Client: What is the target, and where is its site?

Consultant: It is a probable F420-dependent enzyme of the PPOX class, from the Terrabacteria group, possibly just one domain. The site spans strands, loops and helices, mixing hydrophobic and charged residues.

Client: Here is the target sequence: MAEIPEVFHDLLRSRAVAFVSTLGRSGAPQVTPLWFLWDGDRVRISLVEGRQKLRNLRRDPRIAVAIADPASPTFYLELRGVVSELVPDPGLELERAIAEKYTGGWEDVEPPGTTRYATSVIVERTTSQLGH

And the starting 85-residue minibinder: DDDDDDDDDDDDNDEEELLSLEVQLAMLQAEMAKVEKQLEEAKAGGADSEDAENLIEWLEELQHILKYQIVRVEKEIREAERRAR

The two are predicted to dock like this:
């Protein structure tokens, strides 16, 4: 498991959007934007039941995550690895923490009946660049 | 001779902040309307390819992000309005 260099920890705490790649049925990659939470050790993501990303990860846990500073795009971090166990989050605990990070509070904007799963990125490799 | 520091800058800065936030909100709402239209069209066209599935997934994540961003900016507007009173 690779460590994330300390210089990127502020980026991981920032409101930068992650771009998350998973593998479809054919092995073809799918990439979408996603909010995330850095917990001091791992990048955590909240996934909606019924969405393609969750189906992909149940079949193949390989994942890549790219995060760049939108004010300085040459300052970026890419993580490659696998997701940990997909854990049901019926209280939306992770989603609340994520929303608080990006908006400063929790307001439930989810469609009624939305079910979410929490997971973490177990990092195997990283690529990164320090900006100027 | 020397003009004093403009003591009205605080009021002008508060009004500029509110106008900037209201412009941000309008831009987010316009982006949301585009995303919602594209999502409706993508779902109505039938998801018979990986490209269609990818587009729908992308648009759903954008819609989610935009919903939260709109809520954030609306909160900032309310706070700025309180400061301007």
């Amino acid at each position: 498991m690779a460590e994330i260099p300390e210089v990127f920890h502020d980026l991981l705490r920032s409101r930068a959007v992650a771009f998350v790649s998973t593998l479809g049925r054919s092995g073809a990659p799918q990439v979408t934007p996603l909010w995330f939470l850095w917990d001091g050790d791992r990048v955590r993501i909240s996934l909606v039941e019924g969405r393609q990303k969750l189906r992909n990860l149940r079949r193949d846990p390989r994942i890549a995550v790219a995060i760049a500073d939108p004010a300085s795009p040459t300052f970026y971090l890419e993580l490659r690895g696998v997701v940990s166990e997909l854990v049901p989050d019926p209280g939306l605990e992770l989603e609340r923490a994520i929303a608080e990070k990006y908006t400063g509070g929790w307001e439930d904007v989810e469609p009624p009946g939305t079910t979410r799963y929490a997971t973490s990125v177990i990092v195997e490799r990283t690529t990164s660049q320090l900006g100027h | 001779d020397d003009d004093d520091d403009d003591d009205d800058d605080d009021d002008d800065n508060d009004e500029e902040e509110l106008l900037s936030l209201e412009v941000q909100l309008a831009m987010l709402q316009a982006e949301m309307a585009k995303v919602e239209k594209q999502l409706e069209e993508a779902k109505a066209g039938g998801a018979d390819s990986e490209d269609a599935e990818n587009l729908i997934e992308w648009l759903e994540e954008l819609q989610h992000i935009l919903k939260y961003q709109i809520v954030r900016v609306e909160k900032e507007i309310r706070e700025a309005e309180r400061r301007a009173r």

Consultant: The binder meets the site with its second helix. All structures here are modelled, so every effect on binding is a prediction. Each mutant is compared with the parent sequence, the best design so far.

Client: Binder I65 rests on target W35, and K67 grazes target V109. Is I65M with K67R a gain-of-affinity change?

Consultant: Yes, predicted affinity improves, and both enter the parent sequence. M65 reaches target P33 and L34 as well as W35, while R67 lies against V109. Flexible methionine may fill this hydrophobic patch better, though either mutation could be responsible.

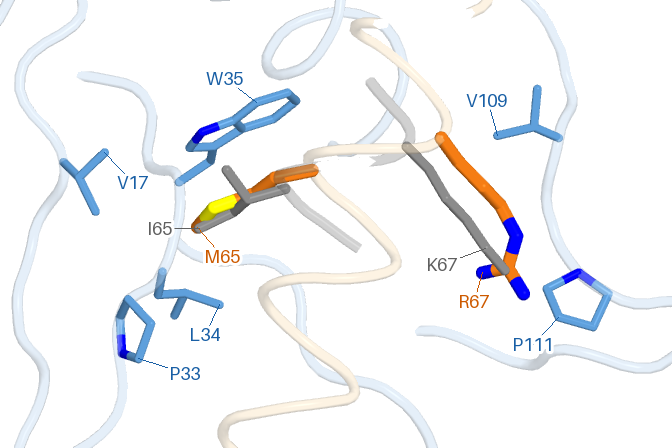
I65M and K67R near target P33, L34, W35 and V109, with old side chains gray, new ones orange and target residues blue. Each close-up shows one of several predicted models, with close polar atoms joined by dashes; only those that persist from model to model count as bonds in the text.

Client: Binder E50 hydrogen-bonds to target R25 and S26, E57 to the Q52 and K53 backbone. E57 also pairs with K53, and E61 with R51 and K53. How would E50N, E57W and E61H change the interaction?

Consultant: They are predicted to weaken it greatly. No reliable binding mode emerges, perhaps because three acids disappear opposite a positively charged patch.

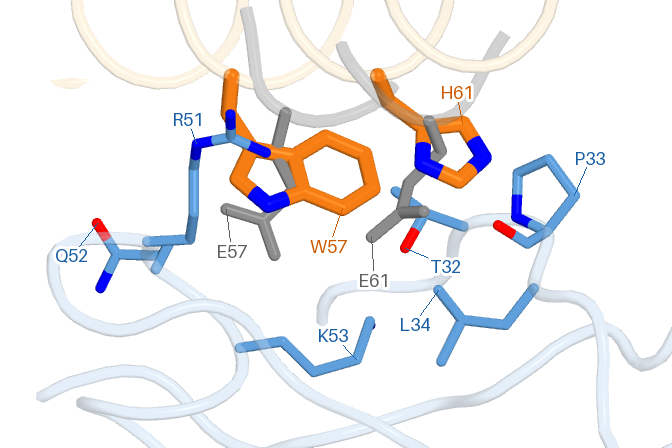
E57W and E61H near target R51, Q52 and K53.

Client: Besides E50's hydrogen bonds, binder N54 brushes target Q30 to T32, and E60 pairs with R51. Is the E50A, N54L, E60R mutant a downgrade?

Consultant: Yes, a predicted downgrade. L54 meets target Q30, but A50 has no lasting contact, and R60 probably repels R51, which also loses its salt bridge with binder E61.

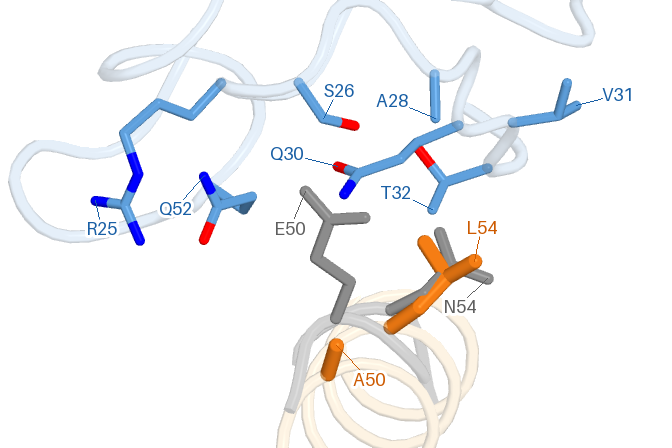
E50A and N54L near target R25, S26 and Q30.

Client: Binder Y68 sits against target W35, A99, W106 and V109, and hydrogen-bonds to E110. Does Y68H gain affinity?

Consultant: Yes, computed affinity improves, and H68 is carried forward. It keeps that packing without the E110 bond. The smaller ring may fit more comfortably, but the contacts don't settle why.

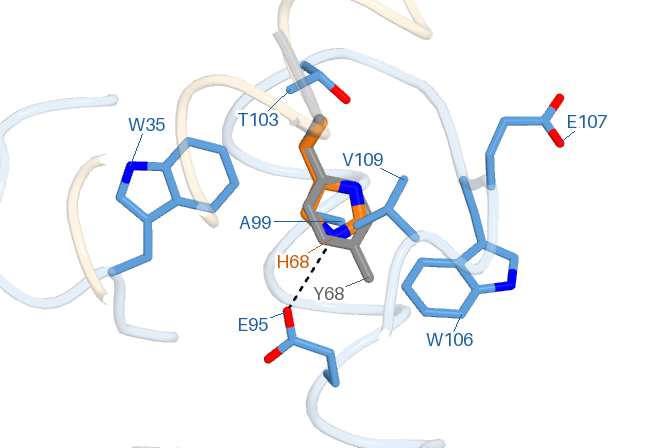
Y68H among target W35, A99, W106 and V109.

Client: Binder E53 lightly touches target Q52 and R55, while H64 hydrogen-bonds to E95 and R116. How would E53P with H64K affect binding?

Consultant: It should weaken sharply, and the model cannot place the binder with confidence. Proline may disrupt the helix, and lysine may be repelled by target R116.

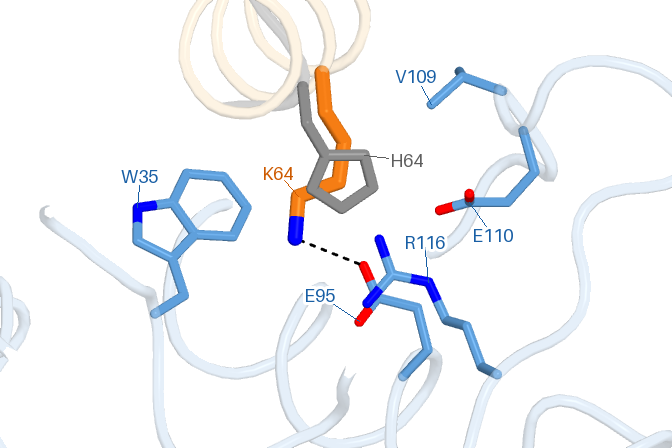
H64K near target E95 and R116.

Client: Binder E57 grips target Q52 and K53, W58 covers F19 and V31 to P33, and R72 hydrogen-bonds to the T103 backbone. Should E57K, W58Y and R72Q count as a downgrade?

Consultant: Yes, a large predicted one, with no dependable docking. Lysine facing target K53 is a plausible cause, as is a smaller ring on the hydrophobic patch.

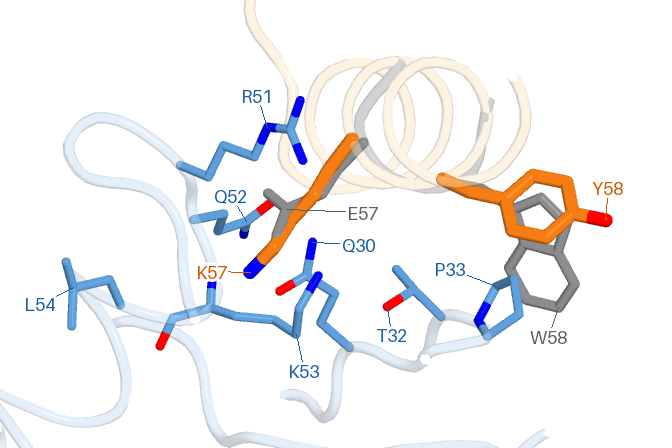
W58Y and E57K, laid onto the parent's pose, near target T32, P33 and K53.

Client: Is R72H alone, at that contact with target T103, a gain-of-affinity substitution?

Consultant: No, predicted affinity is about unchanged, so R72 stays. Histidine keeps the backbone bond and also touches target G104, suggesting the contact needs no arginine.

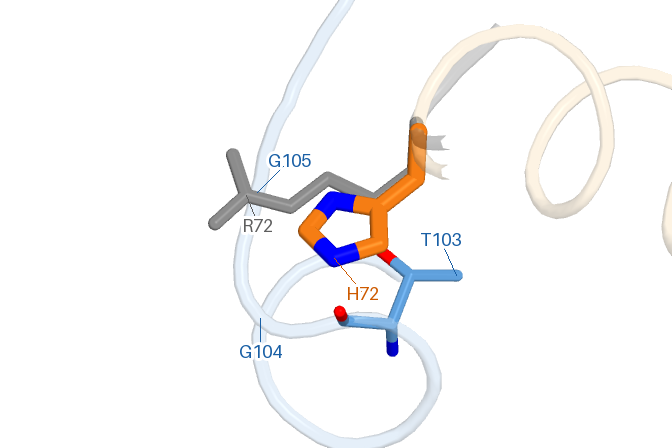
R72H beside target T103 and G104.

Client: Binder L55 and L59 have no lasting target contact, while R72 meets T103. How would L55R, L59W and R72H together change the interaction?

Consultant: They are expected to strengthen it, and all three join the parent sequence. R55 and W59 also stay off the target, but binder E50 gains contacts with R25 and Q52, and N54 bonds to the V31 backbone. Since R72H alone is neutral, the other two may help indirectly, perhaps by adjusting how the helix sits.

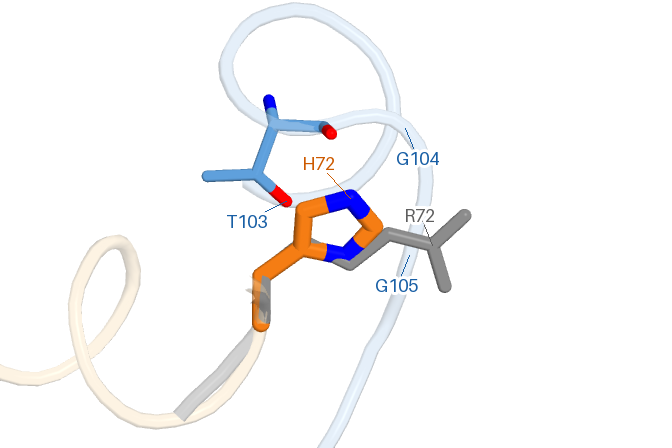
R72H near target T103, G104 and G105.

Client: Binder E53 now pairs with target R55, E57 with K53, and M65 covers P33 to W35. Is E53L, E57L and M65R a step down?

Consultant: Yes, a steep predicted drop, leaving the binder's position uncertain. Removing two salt bridges and putting a charge on a hydrophobic patch could each contribute.

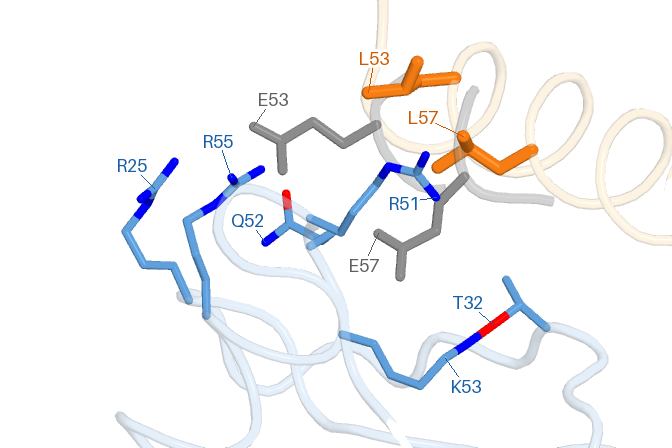
E57L and E53L near target K53 and R55.

Client: Binder E50 holds target G24 to S26, E53 pairs with R55, and H64 bonds to E95 and R116. Do E50R, E53Y and H64F raise affinity?

Consultant: No, they reduce predicted affinity. R50 keeps only an S26 bond, Y53 loses the salt bridge, and F64 trades hydrogen bonds for packing. Binder E57 also loses its bond to the K53 backbone, so lost polar contacts probably outweigh the gains.

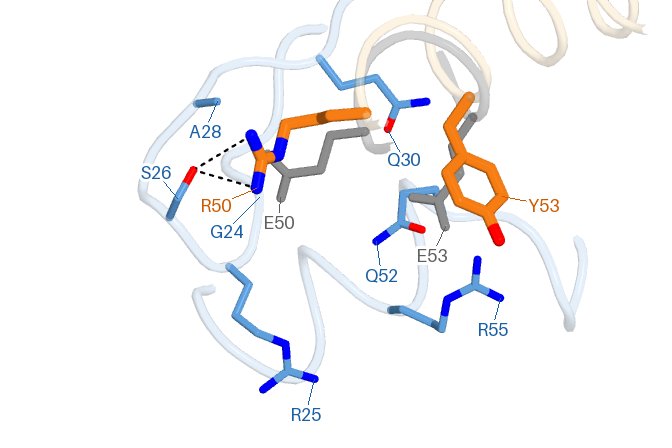
E50R and E53Y near target R25, S26 and R55.

Client: With binder E57 on target Q52 and K53, and M65 on P33 to W35, what would E57R and M65H do?

Consultant: Modelled binding weakens greatly, with no convincing complex. Arginine probably repels target R51 and K53, and histidine may suit the hydrophobic patch poorly.

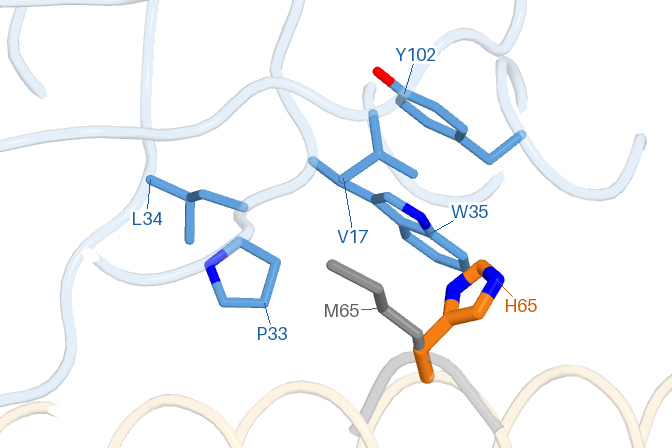
M65H, laid onto the parent's pose, near target P33, L34 and W35.

Client: Binder V73 makes no regular target contact. Is V73T a downgrade?

Consultant: No, essentially a lateral move in the predictions, so V73 remains. Threonine is similar in size and also stays off the target, which likely explains it.

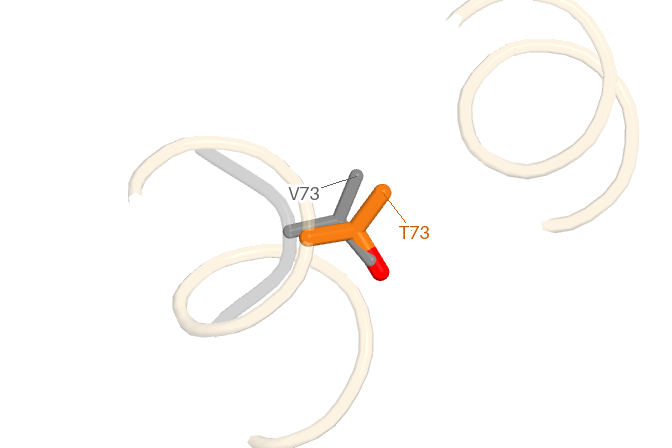
V73T, with no target residue close enough to draw.

Client: Binder N54 touches target Q30 and bonds to the V31 backbone, while R67 rests on V109. Is N54F with R67K a gain?

Consultant: No, predicted affinity falls. K67 still meets target V109, and F54 lies against Q30 and V31, but its ring cannot make the backbone bond. Binder E50 also loses its Q52 bond. Those losses may explain the drop.

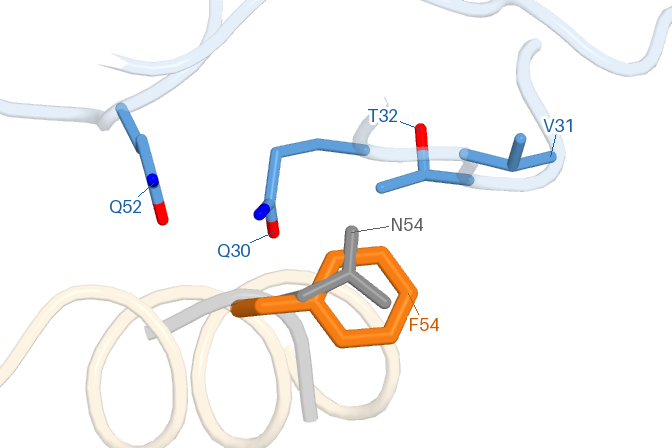
N54F near target Q30 and V31.

Client: Binder E50 holds target R25 and S26, E57 pairs with K53, and E60 with R51. How would E50N, E57L and E60A change the interaction?

Consultant: They would greatly weaken predicted binding. N50 only grazes target Q30, and A60 hardly reaches R51. L57 still touches T32, R51 and K53, suggesting that packing cannot replace the acids' polar bonds.

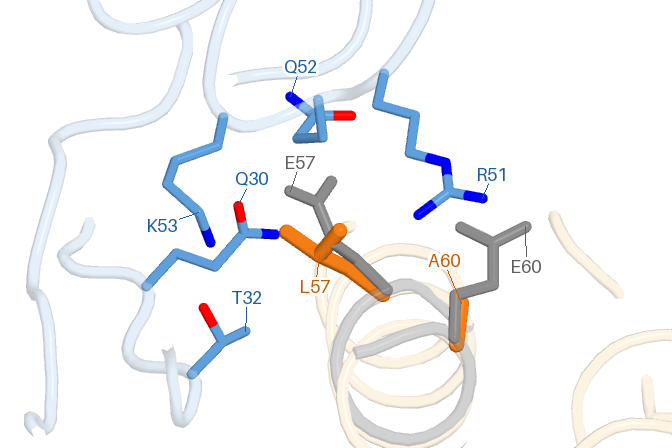
E57L and E60A near target T32, R51 and K53.

Client: Binder E61 lies on target P33 and L34 and pairs with K53, while R67 touches V109. Are E61D and R67V a downgrade?

Consultant: Yes, according to the model. V67 keeps the V109 contact, and D61 pairs with target R51 and K53 and bonds to T32. However, the P33 and L34 packing goes, as does binder E50's bond to Q52. Side-chain length may matter at either position.

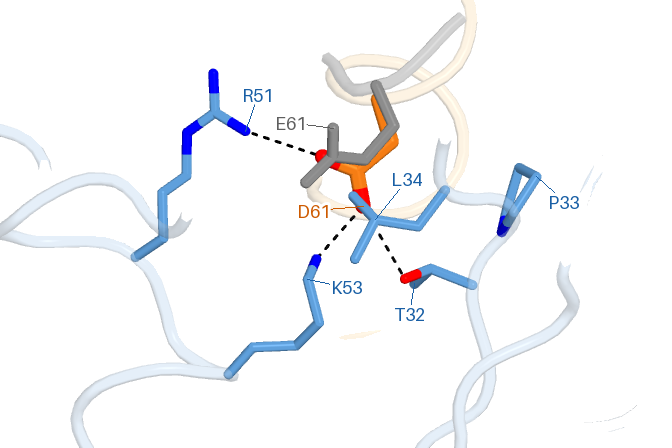
E61D near target P33, L34, R51 and K53.

Client: Binder E50 holds target G24 to S26, E53 pairs with R55, and H68 sits by W35 and W106, now bonding to E95. Do E50Q, E53K and H68F improve affinity?

Consultant: No, computed affinity drops sharply. Q50 bonds only to target Q52, K53 of the binder loses contact, and F68 keeps the packing without the E95 bond. Losing two acids near target arginines probably contributes, though no single mutation is isolated.

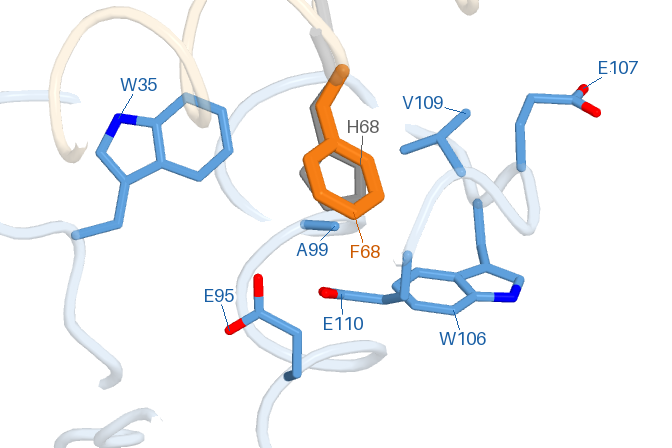
H68F among target W35, E95, A99 and W106.

Client: Which design is best overall?

Consultant: The one carrying L55R, L59W, I65M, K67R, Y68H and R72H. It is predicted to bind far better than the start, with a confidently modelled interface.

Its sequence is: DDDDDDDDDDDDNDEEELLSLEVQLAMLQAEMAKVEKQLEEAKAGGADSEDAENRIEWWEELQHMLRHQIVHVEKEIREAERRAR

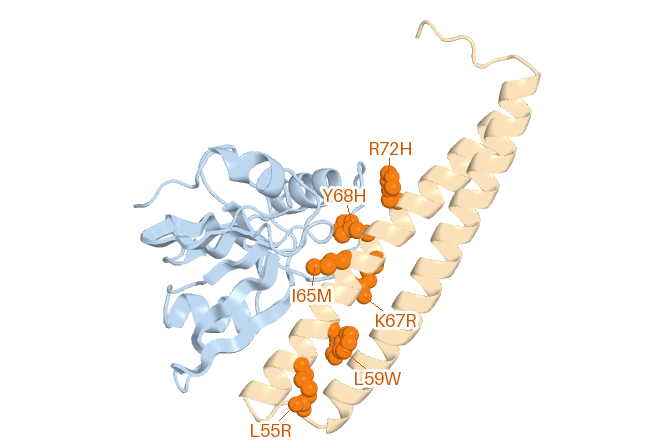
The final complex, with the target pale blue, the binder pale orange and the changed side chains as orange spheres.

Client: What does this target want from a binder?

Consultant: The predictions favor glutamates at binder positions 53, 57, 60 and 61, facing target R51, K53 and R55, plus E50 at the R25 and S26 loop. Every mutant replacing E57 fares far worse, although each carries other mutations too. Binder N54 and H64 add hydrogen bonds.

Binder W58, L62 and M65 cover the hydrophobic surface around target P33. Histidine is preferred to tyrosine at binder position 68, between target W35 and W106. Binder R67 meets target V109, and position 72 accepts arginine or histidine against T103.

The models argue against positive charges facing the basic patch, swapping polar bonds for hydrophobic bulk, and proline within the binding helix.